# Tuning a minibinder one side chain at a time

The target is a polymerase nucleotidyl transferase domain-containing protein from Ignavibacteriota.

Target sequence: MYSKENVETIIRSFLEAIQNEIHVDGVYLFGSYAKGTPSKYSDIDLAIVSRDFEGIRFFDRKRLIKYIVKVNTDIQLHPFKTDYFTTDDPFVEEIIRTGIRFN

Starting minibinder sequence: PSKRLRLQRIMAEKTLEAARKVEDIDDIIEAIVDTEDMIGILRYFVRKLRDDPEMVRELKEIIAIHQEAVRVLKAKLQ

Predicted starting complex, target first:
């Protein structure tokens, strides 16, 4: 669906939109776009790591939903409180191992 | 419980605690959707890590906590 160039532009627009809402400690593109295997129905799987997250997924996602709507509704946000973003967690390990970091 | 998934368990327990307190109907609906999505992610790792039975047991325990959170949230919509 999106080219690599378009995905990168979408991610950077999203980071600009949220910069005054939270302090971003890390950003990872993962999933099919990071693997180079997207379909036309693929979401843009984006992990956002922040010290300002509470560590409750639905609250952390709710805080940022308005920016997803403004920038691109294909963004699938995966929030991580910075202290919880450790490779003991197999989800975090997979994101770090297979994802593309944007800082 | 193992220290390998301690933080995932903390997150699940915080989710359940928040689920007991949330009252806004739109927030309840969103929390159900988001928590069921997390259960799906954890089930993917149960399958991926099937050769590590201690990890599978821990993931299933964490899934059960999230499933309880969904049950609590759905009860609020009745």
């Amino acid at each position: 669906m999106y080219s690599k160039e378009n995905v990168e532009t979408i991610i950077r627009s999203f980071l600009e939109a949220i910069q005054n809402e939270i302090h971003v400690d890390g950003v990872y593109l993962f999933g099919s776009y990071a693997k180079g295997t997207p379909s036309k129905y693929s979401d843009i799987d984006l992990a956002i790591v922040s010290r300002d997250f509470e560590g409750i997924r639905f609250f952390d996602r709710k805080r940022l939903i308005k920016y997803i709507v403004k920038v691109n509704t294909d963004i699938q946000l995966h929030p991580f409180k910075t202290d919880y973003f450790t490779t003991d967690d197999p989800f975090v390990e997979e994101i770090i191992r297979t994802g593309i970091r944007f800082n | 419980p193992s220290k390998r998934l301690r933080l995932q368990r903390i997150m699940a327990e915080k989710t359940l605690e928040a689920a007991r307190k949330v009252e806004d109907i739109d927030d309840i609906i969103e929390a159900i959707v988001d928590t069921e999505d997390m259960i799906g992610i954890l089930r993917y790792f149960v399958r991926k890590l099937r050769d590590d039975p201690e990890m599978v047991r821990e993931l299933k325990e964490i899934i059960a906590i999230h499933q309880e959170a969904v049950r609590v949230l759905k009860a609020k919509l009745q």

Nothing here has been measured in a lab: the structures and all effects on binding are computed predictions.

1. The mutation p.Ala18Met, in the binder's first helix, is predicted to weaken binding to the target greatly. Ala18 rests its methyl group against the target's Ile56 and Phe59, whereas the methionine mutant cannot be placed on the target with any certainty. A plausible reading is that the helix lies too close to this hydrophobic patch to accommodate a long side chain.

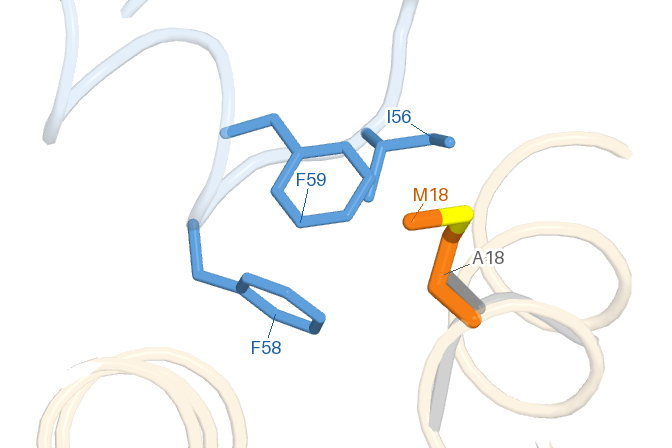
The p.Ala18Met mutant laid onto the earlier pose, with the old side chain in gray, the new one in orange and target residues Ile56, Phe58 and Phe59 in blue. The close-ups each come from a single predicted structure, whose polar contacts are dashed; only those that persist from model to model count as bonds in the text.

2. The binder carrying p.Asp27Pro in its second helix is computed to bind far less favorably than the working design, which is still the starting sequence. Asp27 lies against the target's Lys62 and forms a salt bridge with it, while proline only grazes that lysine. Proline also lacks the backbone NH that helices use for hydrogen bonding, so the cost may come largely from disturbing the helix.

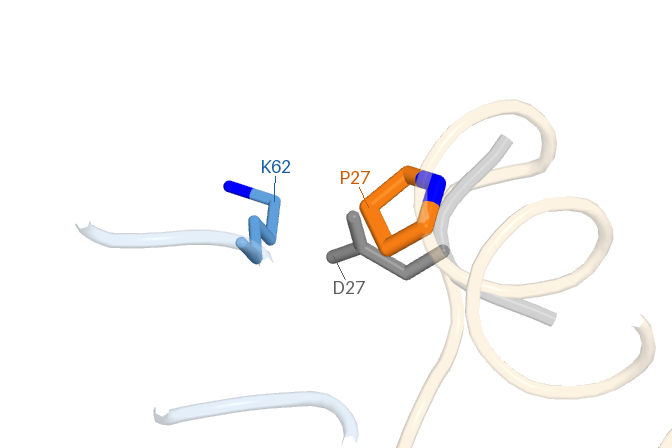
The p.Asp27Pro mutation beside the target's Lys62.

3. In the first helix, p.Lys14Met is expected to make for a much looser binder than the working design. Lys14 leans on the target's Ile56 and donates hydrogen bonds to Tyr84 and the backbone of Glu54. The mutant has no reliable bound arrangement. Methionine offers a similarly long chain without the charged amine, which suggests that the polar tip matters here.

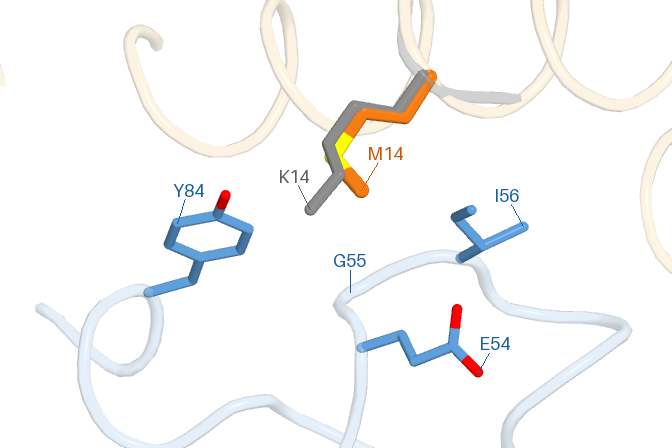
The p.Lys14Met mutant laid onto the earlier pose, with target residues Glu54, Gly55, Ile56 and Tyr84.

4. After p.Ile10Met, also in the first helix, the binder is predicted to bind far more loosely. Ile10 only brushes the target's Tyr84, yet with methionine the binder's placement becomes uncertain. So slight a contact does not explain so large a loss.

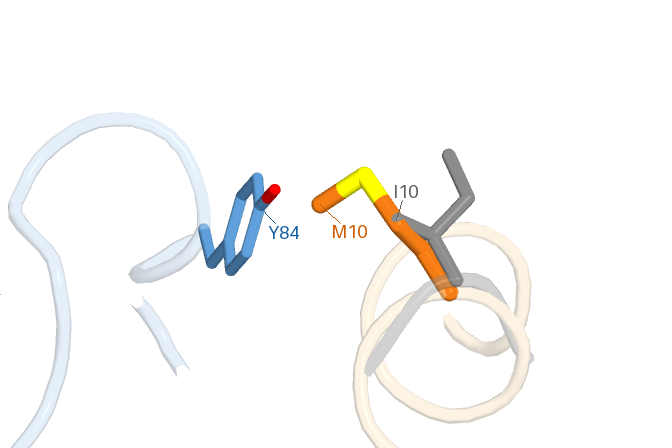
The p.Ile10Met mutant laid onto the earlier pose, near the target's Tyr84.

5. The predicted effect of p.Ile41Gln, in the second helix, is to reduce binding sharply relative to the working design. Both isoleucine and glutamine sit against the target's Phe91, so the contact survives while its chemistry changes. A polar amide is probably a poor substitute for a branched hydrocarbon beside this ring, since burying it costs hydrogen bonds to water.

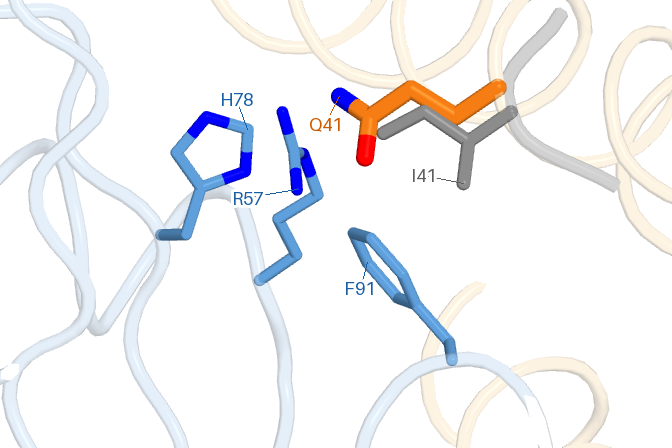
The p.Ile41Gln mutation with the target's Arg57, His78 and Phe91.

6. The mutation p.Tyr44His, in the binder's second helix, is expected to leave binding about as it is. Tyrosine scarcely reaches the target's Glu94, and the same goes for histidine. Exchanging one polar ring for another seems to matter little at such a marginal contact, and the working design keeps Tyr44.

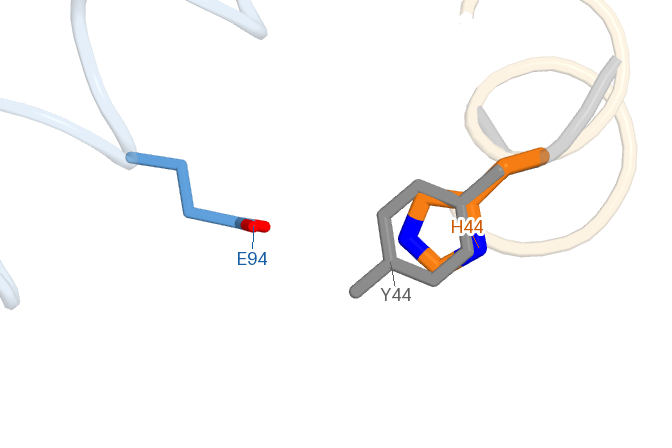
The p.Tyr44His mutation near the target's Glu94.

7. The binder carrying p.Met11Ala in its first helix is computed to bind comparably to the working design. Met11 lies against the target's Tyr84, and alanine maintains that contact despite being much shorter. The part of the side chain nearest the backbone may therefore supply most of what is useful. With no clear gain, Met11 stays.

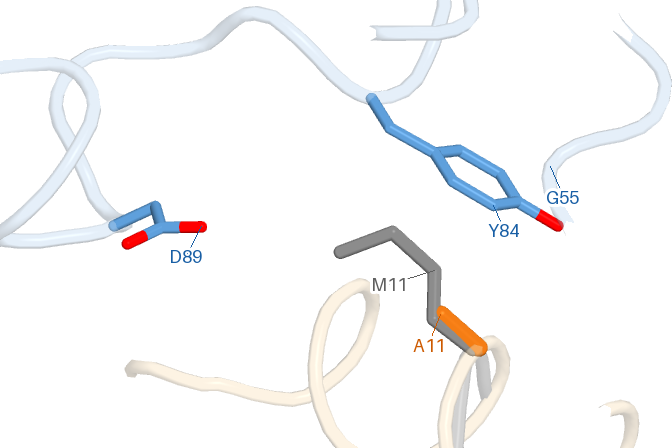
The p.Met11Ala mutation with target residues Gly55, Tyr84 and Asp89.

8. The first-helix mutation p.Gln8Asn is predicted to make the binder far looser than the working design. Gln8 both touches the target's Asp89, a loop residue, and hydrogen bonds to it. With asparagine, no dependable complex emerges. The two side chains end in the same amide, but asparagine is one methylene shorter, so it may simply lack the reach for that bond.

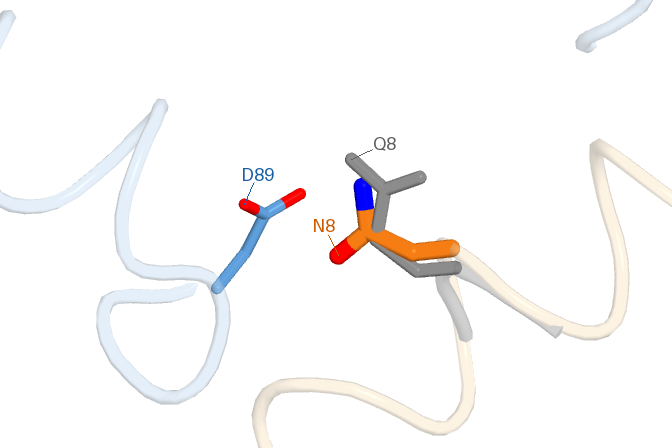
The p.Gln8Asn mutant laid onto the earlier pose, beside the target's Asp89.

9. What p.Phe45Trp in the second helix does to predicted binding is reduce it. Tryptophan meets the same target residues as phenylalanine, namely Pro90, Phe91 and Glu94, but the binder's Leu5 loses its contact with Pro90. The larger ring may fit at the expense of the neighboring helix, a reason to look beyond the mutated residue when judging a change.

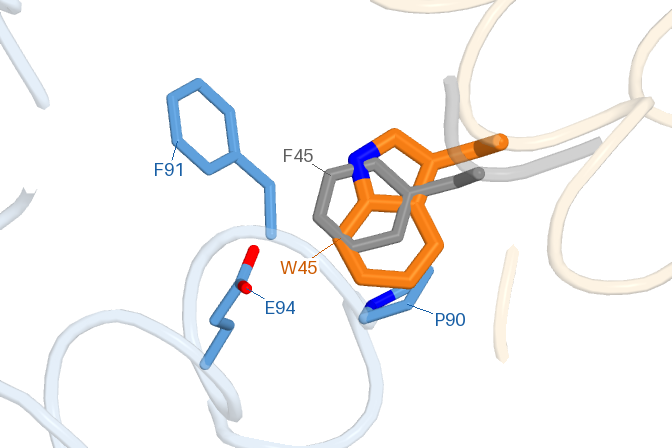
The p.Phe45Trp mutation with the target's Pro90, Phe91 and Glu94.

10. After p.Ala18Phe in the first helix, the binder is expected to bind more loosely. The ring keeps alanine's contact with the target's Ile56 but trades Phe59 for Phe58, and the binder's Asp27 and Glu30 also come to rest on Phe58. These added contacts bring no net benefit. Taken with the methionine mutant, this suggests that a small residue at position 18 lets the helix seat best.

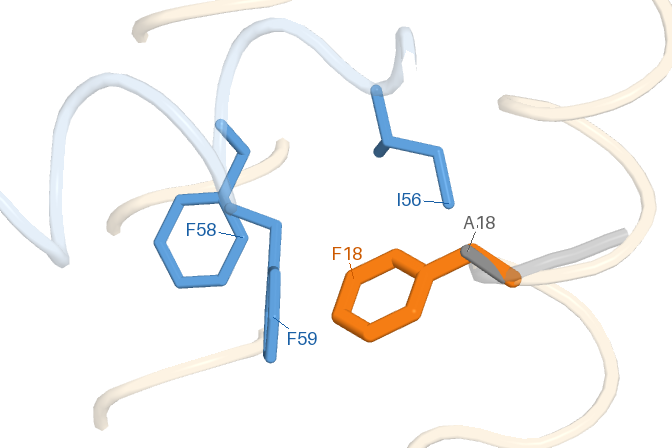
The p.Ala18Phe mutation among target residues Ile56, Phe58 and Phe59.

11. The mutation p.Ile41Phe, in the binder's second helix, is predicted to weaken binding severely. Phenylalanine still meets the target's Phe91, but the salt bridge from the binder's Asp37 to the target's Arg57 disappears. Since both a polar residue and a bulky aromatic one fare badly here, the site probably depends on isoleucine's shape as well as its hydrophobicity.

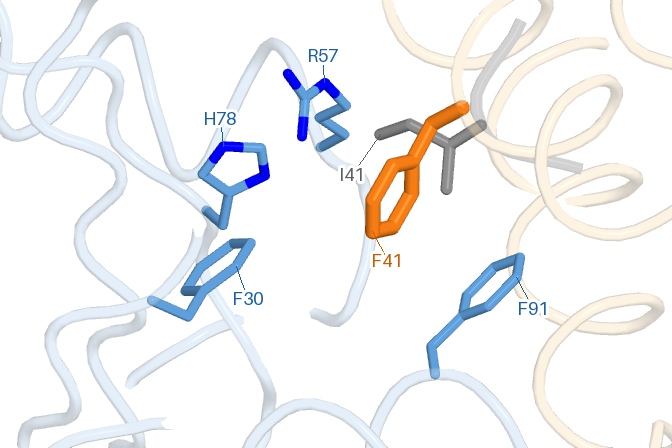
The p.Ile41Phe mutation with target residues Phe30, Arg57, His78 and Phe91.

12. The binder carrying p.Asp27Thr in its second helix is computed to bind more favorably than the working design. Threonine gives up the salt bridge to the target's Lys62, but stays against that residue and also reaches Phe58. The binder's Glu30 takes over the pairing with Lys62, while its Asp37 loses the bridge to the target's Arg57. Threonine's methyl group may suit this aromatic neighborhood better than a carboxylate does. Thr27 joins the working design.

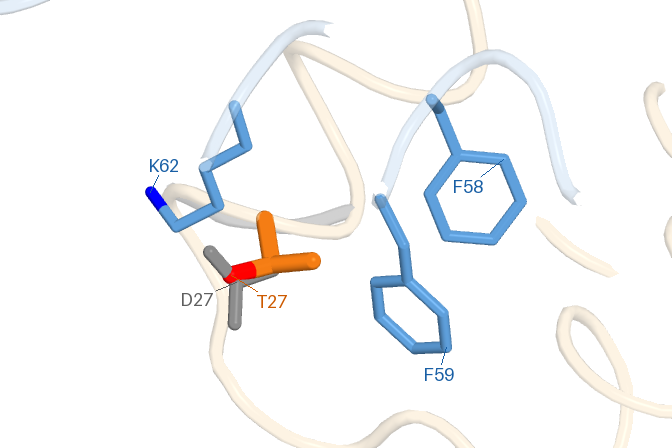
The p.Asp27Thr mutation with the target's Phe58, Phe59 and Lys62.

13. In the first helix, p.Arg4Lys is expected to make the binder neither tighter nor looser than the updated working design. Arg4 skims the target's Asp88 and Asp89, while lysine settles more closely against Asp88. Both put a positive charge beside this acidic loop, which may be why the difference hardly registers. Arg4 is retained.

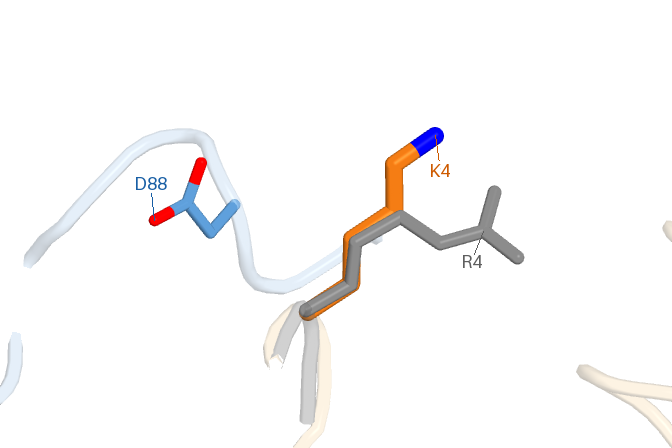
The p.Arg4Lys mutation next to the target's Asp88.

14. What p.Leu7Ile in the first helix does to predicted binding is improve it. In the working design, Leu7 touches the target's Tyr84 and Thr86, and isoleucine keeps only Tyr84. The gains appear elsewhere: the binder's Arg4 hydrogen bonds to the backbone of target Asp88, its Asp37 regains the salt bridge with target Arg57, and its Tyr44 closes on target Glu94. Moving the side chain's branch point may let the whole binder settle differently. Ile7 is carried forward alongside Thr27.

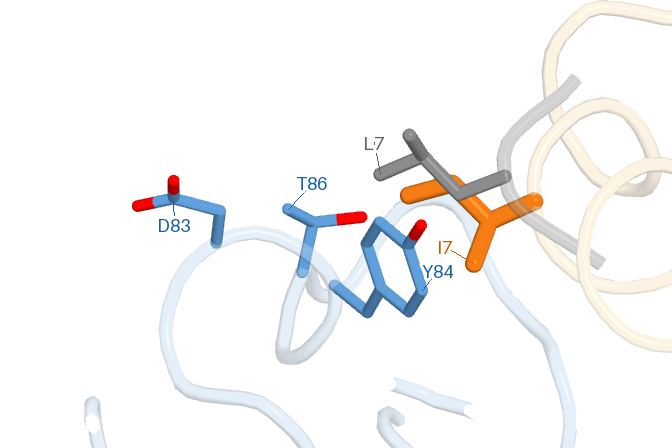
The p.Leu7Ile mutation with target residues Asp83, Tyr84 and Thr86.

15. After p.Glu30Leu in the second helix, the binder is predicted to bind more tightly. Glutamate's salt bridge with the target's Lys62 gives way to leucine lying against the same residue. That lysine now forms a salt bridge with the binder's Asp24 and a hydrogen bond with Thr27, so the gain may come from satisfying both its hydrocarbon stem and its charged tip. The binder's Asp34 also gains contact with target Arg57, though Lys14 loses its bond to the backbone of target Glu54. Leu30 enters the working design.

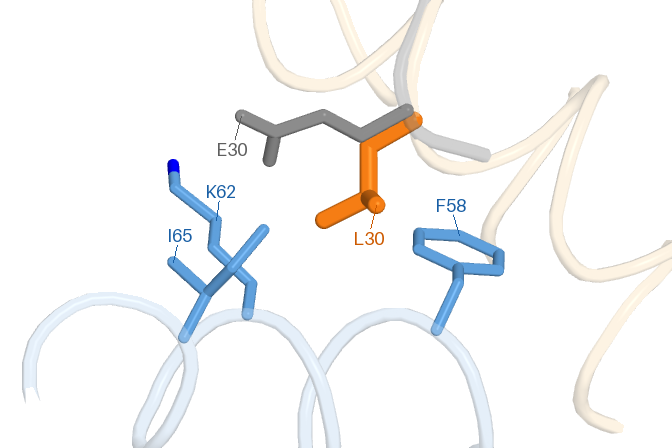
The p.Glu30Leu mutation with the target's Phe58, Lys62 and Ile65.

16. The mutation p.Ala31Val, in the binder's second helix, is predicted to weaken binding greatly. Valine touches the target's Phe58 as alanine does, but the binder's Thr15, Ala18 and Asp24 lose their respective contacts with the target's Phe58, Ile56 and Lys62. With losses spread this widely, the extra bulk probably acts as a wedge between closely fitted surfaces.

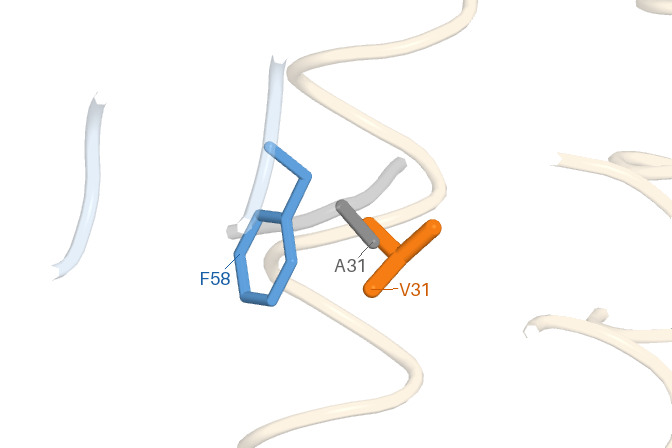
The p.Ala31Val mutation beside the target's Phe58.

17. The binder carrying p.Arg4Lys, this time alongside Ile7 and Leu30, is computed to bind comparably to the working design. Here Arg4 rests on the target's Asp88 and hydrogen bonds to its backbone, whereas lysine only skirts Asp88, Asp89 and Pro90. The binder's Leu30 picks up target Ile65, and its Asp37 loses the bridge to target Arg57. These shifts may offset one another or each be minor. Arg4 again stays.

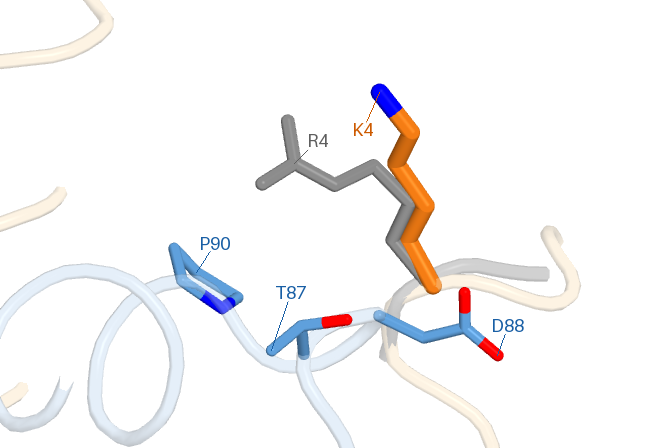
The p.Arg4Lys mutation with target residues Thr87, Asp88 and Pro90.

18. In the second helix, p.Phe45Gln is expected to make the binder looser than the working design. Phenylalanine spans the target's Pro90, Phe91 and Glu94, while glutamine makes only glancing contact with Phe91. The binder's Tyr44 also loses its packing and hydrogen bond with Glu94, and Asp37 its hydrogen bond to target Gln76. A flexible amide seems unable to replace the ring's broad nonpolar face.

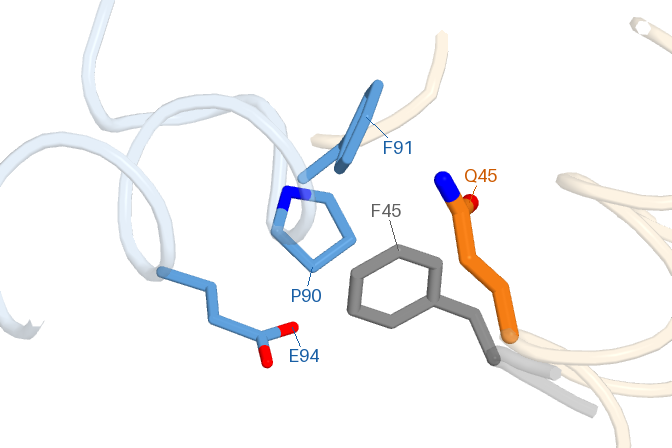
The p.Phe45Gln mutation with the target's Pro90, Phe91 and Glu94.

19. The predicted effect of p.Phe45Lys is to reduce binding relative to the working design. Lysine keeps contact with the target's Phe91 and forms a salt bridge with Glu94, but no longer covers Pro90. Elsewhere, the binder's Lys14 regains its bond to the backbone of target Glu54, and Leu30 reaches target Ile65. However, the binder's Asp24 parts from target Lys62, and Asp37 loses its links to target Arg61 and Gln76. The new charge pair apparently cannot repay the loss of a well-fitted ring, and Phe45 stays.

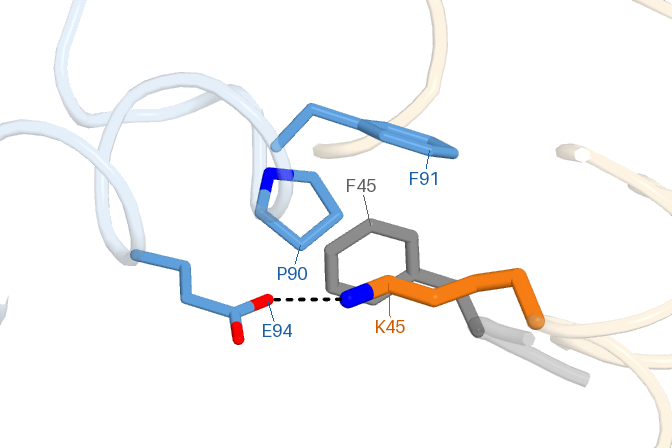
The p.Phe45Lys mutation beside target residues Pro90, Phe91 and Glu94.

The best design in the series is mutant 15, which carries p.Leu7Ile/p.Asp27Thr/p.Glu30Leu. It is predicted to bind far better than the starting sequence, and its interface is modelled with confidence.

Final minibinder sequence: PSKRLRIQRIMAEKTLEAARKVEDIDTIILAIVDTEDMIGILRYFVRKLRDDPEMVRELKEIIAIHQEAVRVLKAKLQ

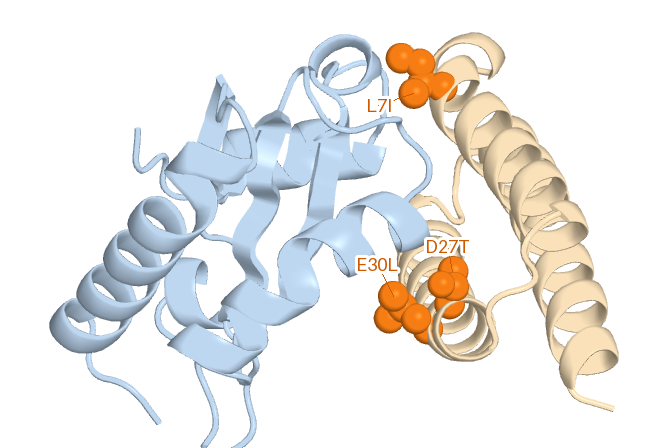
The whole final complex, with the target in pale blue, the binder in pale orange and the side chains that differ from the start as orange spheres.

The predictions favor a binder whose helices fit closely over two hydrophobic patches on the target. At the patch formed by Ile56, Phe58 and Phe59, they favor alanine at binder positions 18 and 31, where every larger residue tried does worse. Beside it, the target's Lys62 is best served by the binder's Thr27 and Leu30, with Asp24 supplying the opposite charge. At the target's Pro90 and Phe91, the preference is for hydrophobic side chains of a particular size: isoleucine at binder position 41 and phenylalanine at 45.

Along the binder's first helix, the predictions favor isoleucine at positions 7 and 10, a glutamine at 8 to reach target Asp89, and a lysine at 14 to hydrogen bond with target Tyr84. In the modelled complex, the binder's Asp34 and Asp37 pair with the target's Arg57 and Arg61, though no mutant tests them directly. Binder positions 4, 11 and 44 tolerate the replacements tried. The changes to avoid are added bulk at the close-fitting positions, proline in the second helix, shortening Gln8 or removing the amine of Lys14, and polar substitutes for the hydrophobic residues facing the target's Phe91, even when they offer a new salt bridge.